# Reading a minibinder's interface with a midge salivary protein

The surface this binder covers on a secreted salivary protein from Culicoides nubeculosus consists of strands and neighboring loops, where tyrosines and isoleucines lie among charged and polar side chains. The 63-residue minibinder meets it with two helices and nearby loops. All structures and effects on binding described here are computed rather than measured.

Target sequence: MMKFSICFILISYFTFATAFKGTCHIYSAGGGRALNPHPTSWRLMASSASVPRVIDEDGKIGWSGGVMCAFGNGEIFVYDRNAQQNKGPNCKWNLKKSGAYYTIENQQYKGSYIGIYGQIVYGRKKTRLDSNPEHFQLKC

Starting binder: SIEQNNELARELTFQLREEPEDFEEDDIEFFLELVKKKPMDPEVKAEAIAALKAALAQARAAQ

Predicted starting complex, target first:
Amino acid sequence: MMKFSICFILISYFTFATAFKGTCHIYSAGGGRALNPHPTSWRLMASSASVPRVIDEDGKIGWSGGVMCAFGNGEIFVYDRNAQQNKGPNCKWNLKKSGAYYTIENQQYKGSYIGIYGQIVYGRKKTRLDSNPEHFQLKC
Amino acid sequence: SIEQNNELARELTFQLREEPEDFEEDDIEFFLELVKKKPMDPEVKAEAIAALKAALAQARAAQ
């Protein structure tokens, strides 16, 4: 009895200890737009080009040697060009399934979800979860 | 920061004038209220509010 219970618990912990990890394109729910560096600033912007995003066990999401980070009380999102540095929770995300889509919530700024509004990337508090701006498709 | 808010407002103004159709009515309403509340240079704020109001009127007329 005890041995079976411990084994069952360990299997459960092992399953839940597996953090989301993979290499996927991340597109807006409507398709065709992805998160990219602004050409003249560190801010993220939306554009049609995408490269595969590396999503690691800690919740970092990056490409080409950089990662996405939140600042400004979770309202501003930037591309930090040094993915190899130790990063705080403002550079880590929770990818959570929401129906057919995913939301991308910052680990430091709870309730700050990445949203795409035209070409603007902004952290709007989630008040309308069925809206496309905060929903993403993963293509792995 | 005030300069981060200025940057957002300038970008909103530009995109709303160039591609207003990229914004849904609800999103325009959100950014209008956001710009009204955020501290930023008064001239930048006024221009962004004007662009947001114009885009909102356009979105409502398309209904």

Each variant carries mutations in the binder and is compared with the parent sequence, meaning the best design so far.

## The early turns of helix 2

F30L is predicted to destabilize the complex. The binder's Phe30 rests against target Tyr122 and Arg124, whereas the leucine variant cannot be placed reliably. A flat aromatic ring may suit these neighbors better than a smaller, branched side chain.

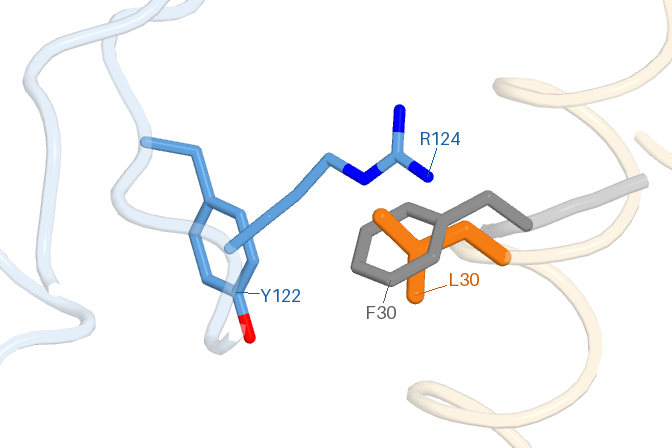
F30L is shown near target Tyr122 and Arg124, with the old side chain gray, the new one orange and target residues blue. Each close-up shows one of several predicted models, with close polar atoms joined by dashes; only those that persist from model to model count as bonds in the text.

D26S leaves predicted binding about the same. The binder's Asp26 forms a salt bridge with target Arg128, while serine finds no lasting partner. The bridge may contribute little, as is common when water competes for charged groups. The parent sequence is retained.

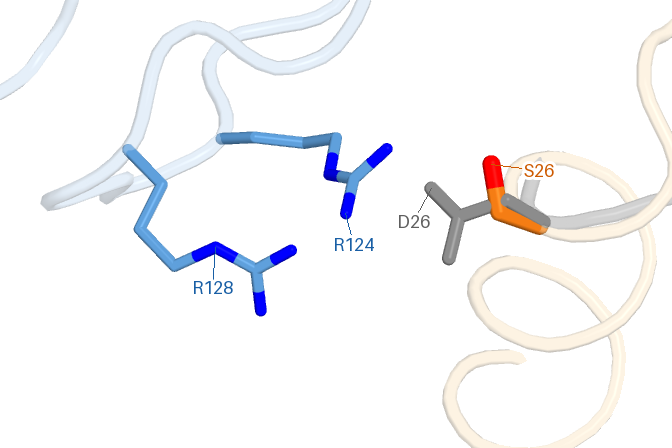
D26S is shown with target Arg124 and Arg128.

With F30E, the binder is predicted to bind more weakly. A carboxylate replaces the ring that touched target Tyr122 and Arg124, and the binding mode becomes uncertain. Glutamate could in principle pair with arginine, but that prospect apparently does not replace a broad aromatic surface.

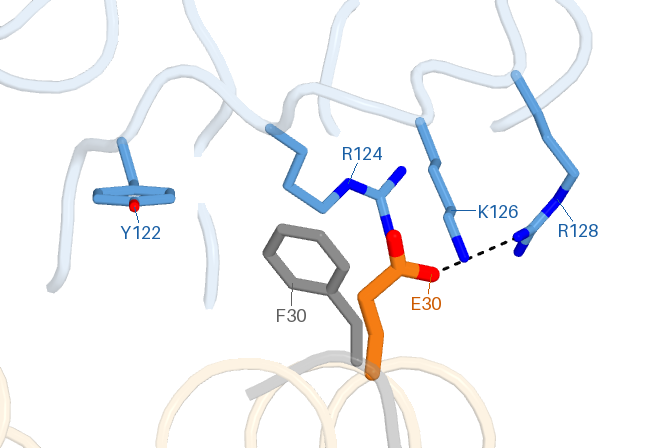
F30E is shown with target Tyr122, Arg124, Lys126 and Arg128.

D26L is expected to make little difference to affinity. Like serine, leucine gives up the salt bridge to target Arg128 without forming a persistent contact. Hydrophobic bulk seems to offer nothing here, so Asp26 stays.

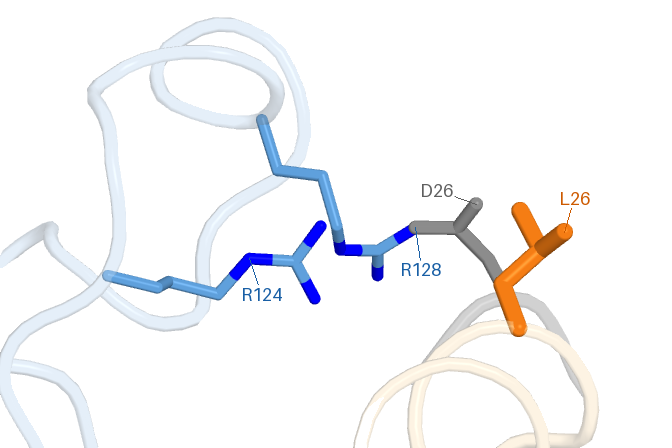
D26L appears alongside target Arg124 and Arg128.

## The loop after helix 2

K38F is predicted to diminish binding sharply. The binder's Lys38 pairs with Glu75 on a target strand, and with phenylalanine no dependable bound arrangement emerges. Losing the charge pair is a plausible cause, although the bulky ring could also be at fault.

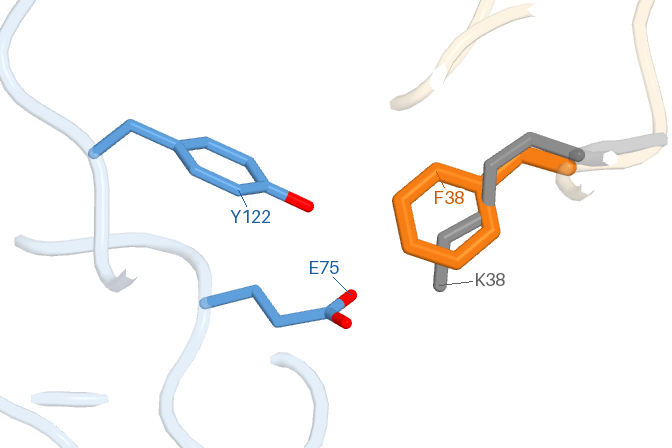
K38F is overlaid on the earlier design's pose, with target Glu75 and Tyr122.

## Helix 1 and its neighboring helix

Q15K is expected to reduce affinity. Gln15, in the binder's first helix, lies against Gln119 in a target loop, but the lysine variant has no well-defined placement. A longer, positively charged side chain may fit this loop poorly.

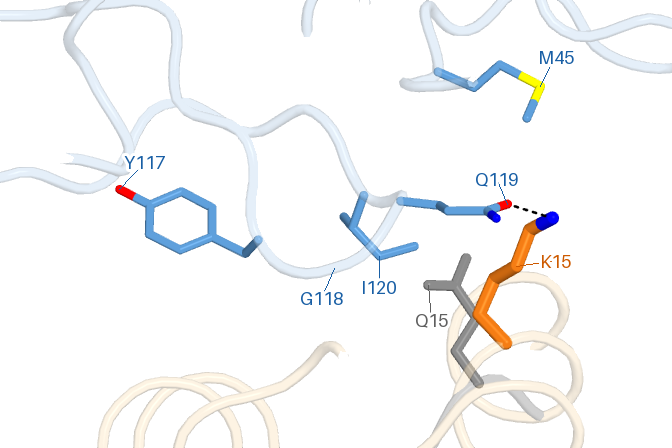
Q15K is shown with target Met45, Tyr117, Gly118, Gln119 and Ile120.

Together, Q15N and D27A are predicted to stabilize the complex. The shorter Asn15 keeps the contact with target Gln119, adds a hydrogen bond to its backbone and touches target Gly118. In helix 2, Ala27 still meets target Tyr117 but lacks the aspartate's salt bridge to target Arg124.

Elsewhere, binder Glu7 gains a hydrogen bond to target Ser41, and binder Asp22 reaches target Gly118. Binder Phe23 loses contact with target Gly118 and Ile120, and binder Asp26 parts from target Arg128. The backbone hydrogen bond or the smaller residue at position 27 might improve the fit, but neither mutation is tested alone. Both enter the parent sequence.

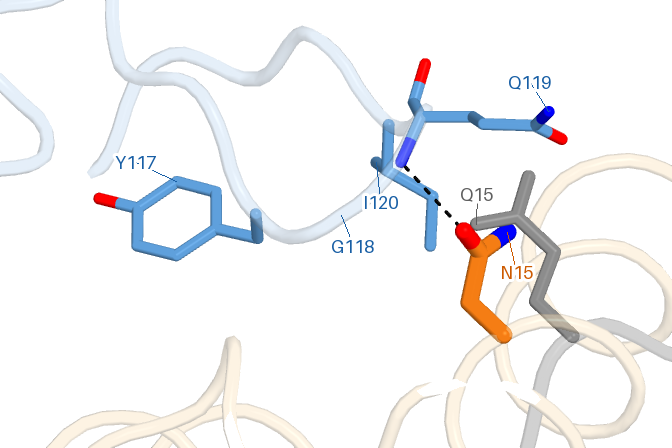
Q15N is shown with target Tyr117, Gly118, Gln119 and Ile120.

The Q4I variant is predicted to bind more tightly. Near the start of helix 1, Gln4 has no consistent partner, whereas isoleucine settles against target Ile76. This nonpolar pairing probably outweighs two lost interactions: binder Glu7's hydrogen bond to target Ser41 and binder Asn15's contact with target Gly118. Q4I is carried forward.

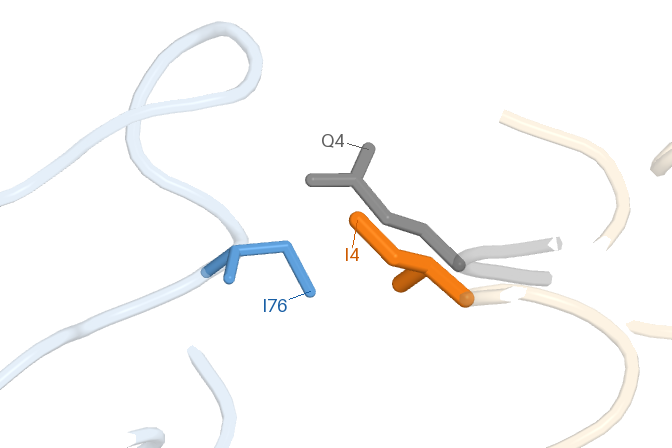
Q4I is shown beside target Ile76.

## The binding faces of both helices

D26M is expected to reduce affinity greatly. In the current parent sequence, Asp26 forms a salt bridge with target Arg124, and the methionine variant's position on the target is unresolved. Serine and leucine were tolerated earlier, when binder Asp27 engaged that arginine. Asp26 may matter more now that its acidic neighbor is gone, though an effect specific to methionine cannot be excluded.

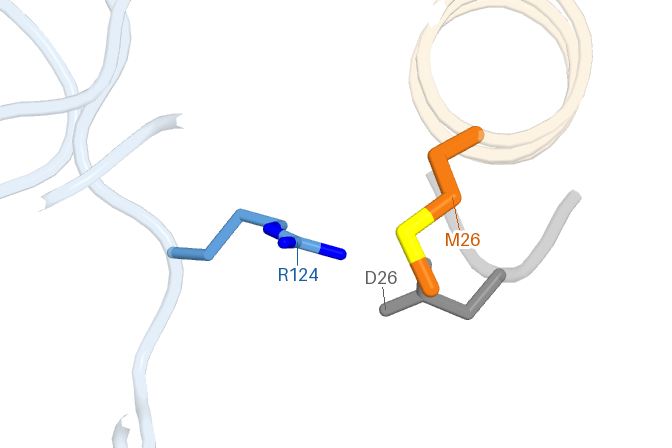
D26M is overlaid on the earlier design's pose, with target Arg124.

F31W is predicted to destabilize the complex severely. Phe31 in binder helix 2 nestles against target Tyr117 and Tyr122, and tryptophan yields no trustworthy model of the complex. Its double ring may be too large for the space.

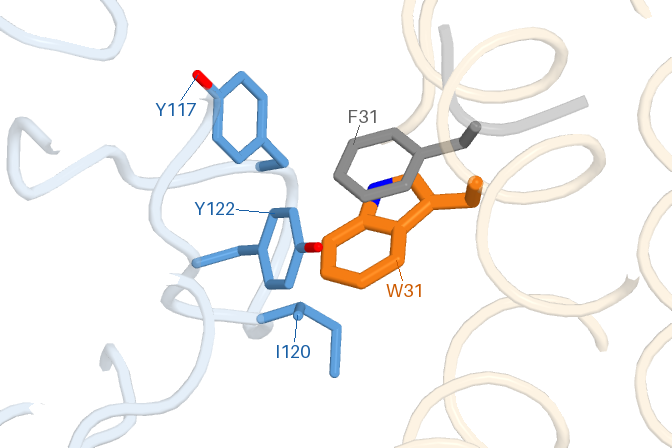
F31W is shown with target Tyr117, Ile120 and Tyr122.

With L12P, the binder is predicted to bind far more weakly. Leu12 contacts target Ile120, while the variant's contacts cannot be assigned. Proline lacks the backbone amide hydrogen that helices rely on, so it probably distorts helix 1 as well as removing nonpolar surface.

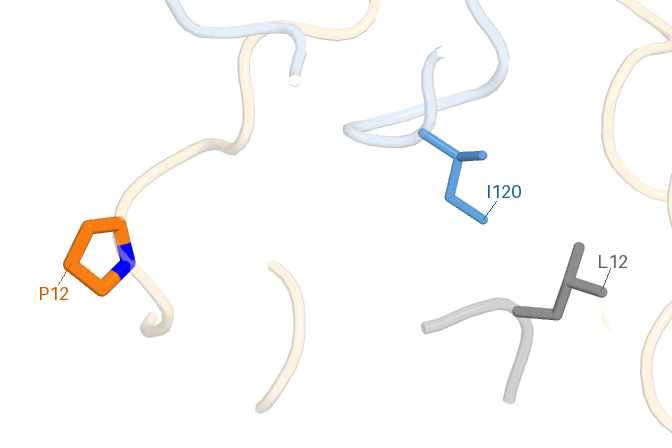
L12P is overlaid on the earlier design's pose, with target Ile120.

F31I is predicted to diminish binding substantially. It removes the ring that meets target Tyr117 and Tyr122, leaving the binding geometry in doubt. Isoleucine is hydrophobic, but its short, branched shape presumably cannot cover both tyrosines as phenylalanine does.

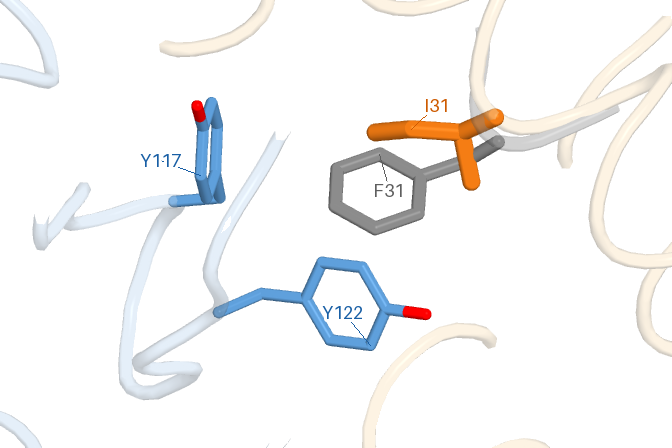
F31I is overlaid on the earlier design's pose, with target Tyr117 and Tyr122.

Combining I4W and F31W is expected to reduce affinity steeply. In the parent sequence, Ile4 touches target Ile76 and Phe31 touches the two target tyrosines, but neither tryptophan can be located with confidence. F31W alone already carries a large predicted penalty, so this variant says little about tryptophan at position 4.

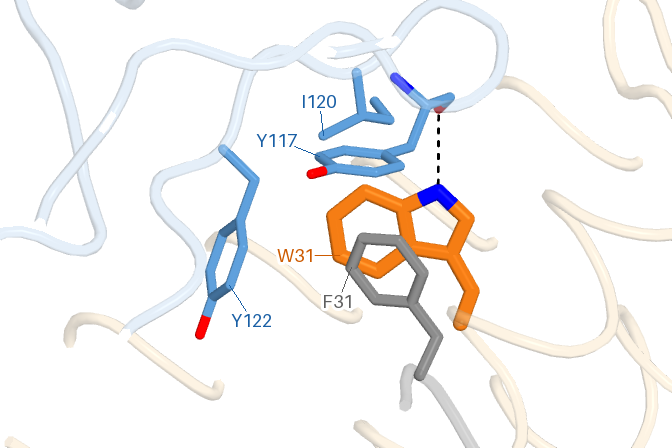
The F31W mutation of the double variant is shown with target Tyr117, Ile120 and Tyr122.

A27R is predicted to destabilize the complex markedly. The binder's small Ala27 sits against target Tyr117, and with arginine no clear binding mode is found. The long side chain may crowd this spot, and its positive charge may be repelled by target Arg124.

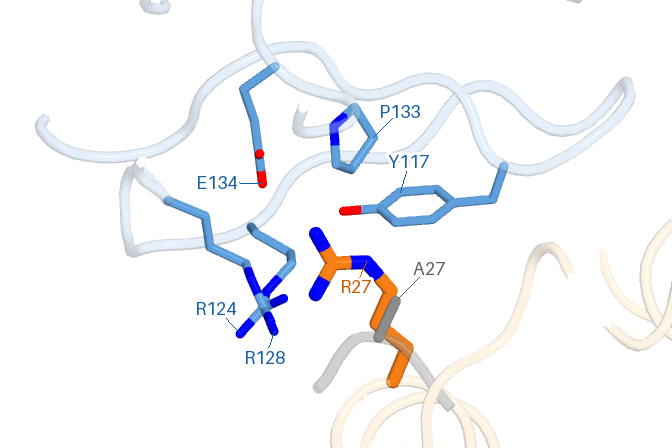
A27R is shown with target Tyr117, Arg124, Arg128, Pro133 and Glu134.

The F31L variant is predicted to bind much more weakly. Once again, replacing the ring beside target Tyr117 and Tyr122 leaves the interface ill-defined. Leucine is well suited to helices, so the three substitutions together suggest a need for both the size and the flat shape of phenylalanine.

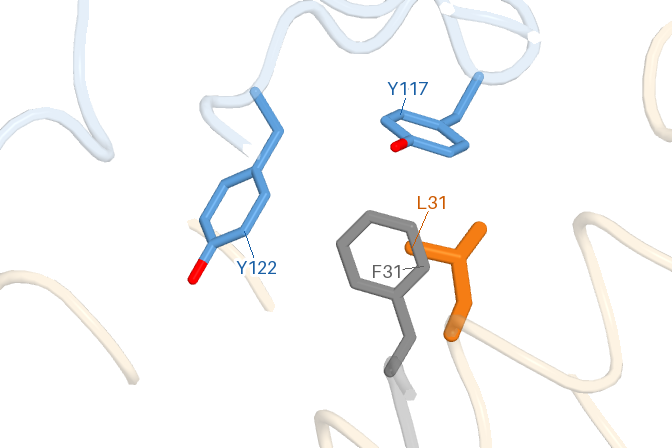
F31L appears with target Tyr117 and Tyr122.

## Around target Tyr122

L34F is predicted to diminish binding. At this position in helix 2, both leucine and phenylalanine lean against target Tyr122, and in the variant binder Leu8 also reaches target Arg43. The contacts do not explain the result, and Leu34 is kept.

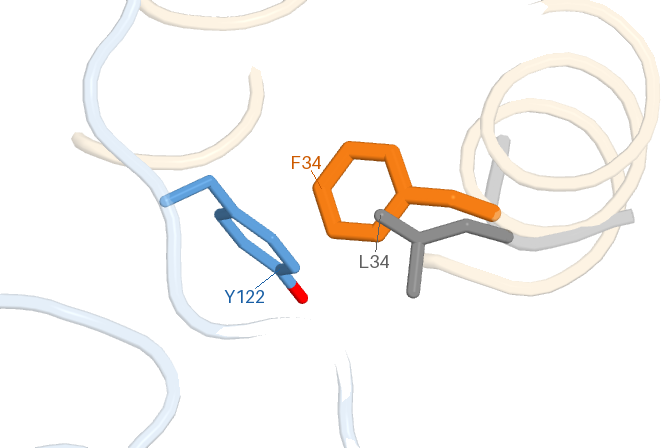
L34F is shown beside target Tyr122.

L8I is expected to enhance affinity. In helix 1, Leu8 touches target Ile120 and Tyr122. Isoleucine keeps the tyrosine contact but trades Ile120 for target Arg43. The two side chains are the same size, so the gain plausibly comes from shape, with branching closer to the backbone fitting this surface better. The mutation is kept.

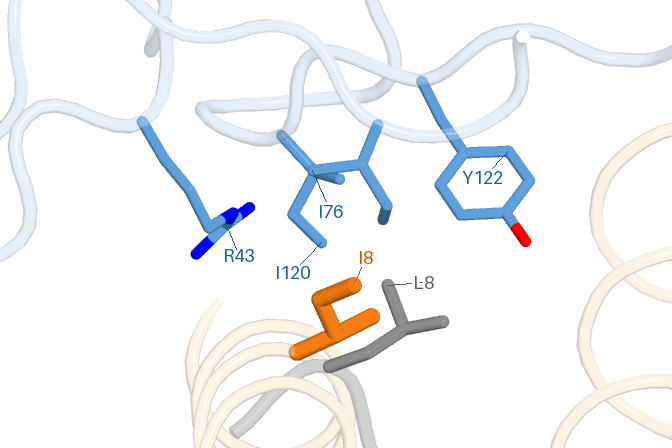
L8I is shown with target Arg43, Ile76, Ile120 and Tyr122.

## The whole interface

The best design overall carries Q4I, L8I, Q15N and D27A. It is predicted to bind far more tightly than the starting binder, and its interface is modelled with confidence.

Final binder: SIEINNEIARELTFNLREEPEDFEEDAIEFFLELVKKKPMDPEVKAEAIAALKAALAQARAAQ

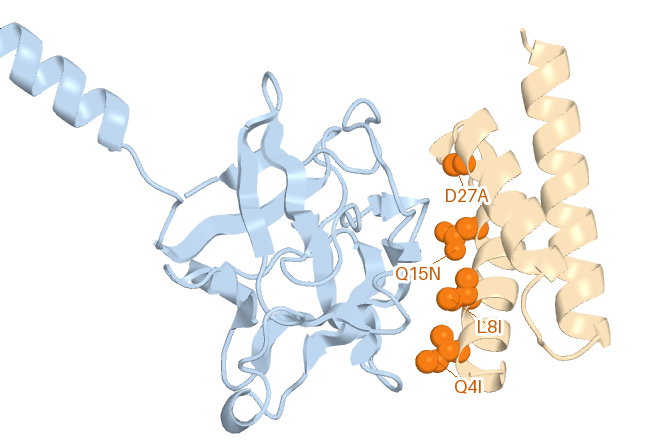
The final complex is shown with the target pale blue, the binder pale orange and the side chains that differ from the start as orange spheres.

The predictions favor a closely fitted hydrophobic face over the target's strands. On binder helix 2, this means Phe30 against target Tyr122 and Arg124, Phe31 against target Tyr117 and Tyr122, and Leu34 against target Tyr122. On helix 1, it means Ile4 against target Ile76, Ile8 against target Arg43 and Tyr122, and Leu12 against target Ile120. Binder Asn15 and Ala27 are favored as a pair, placing a short amide by the backbone of target Gln119 and a small side chain by target Tyr117.

Around this face, the favored design matches the target's charges, with binder Lys38 opposite target Glu75 and binder Asp26 opposite target Arg124 once position 27 is alanine. Binder Glu7 and Glu11 also pair with target Arg43, and binder Asp22 with target Arg33, although no variant tests them.

The predictions argue against replacing Phe30 or Phe31, putting proline at position 12, introducing lysine at 15 or arginine at 27, and placing phenylalanine at 34 or 38. They also favor keeping an acidic side chain within reach of target Arg124.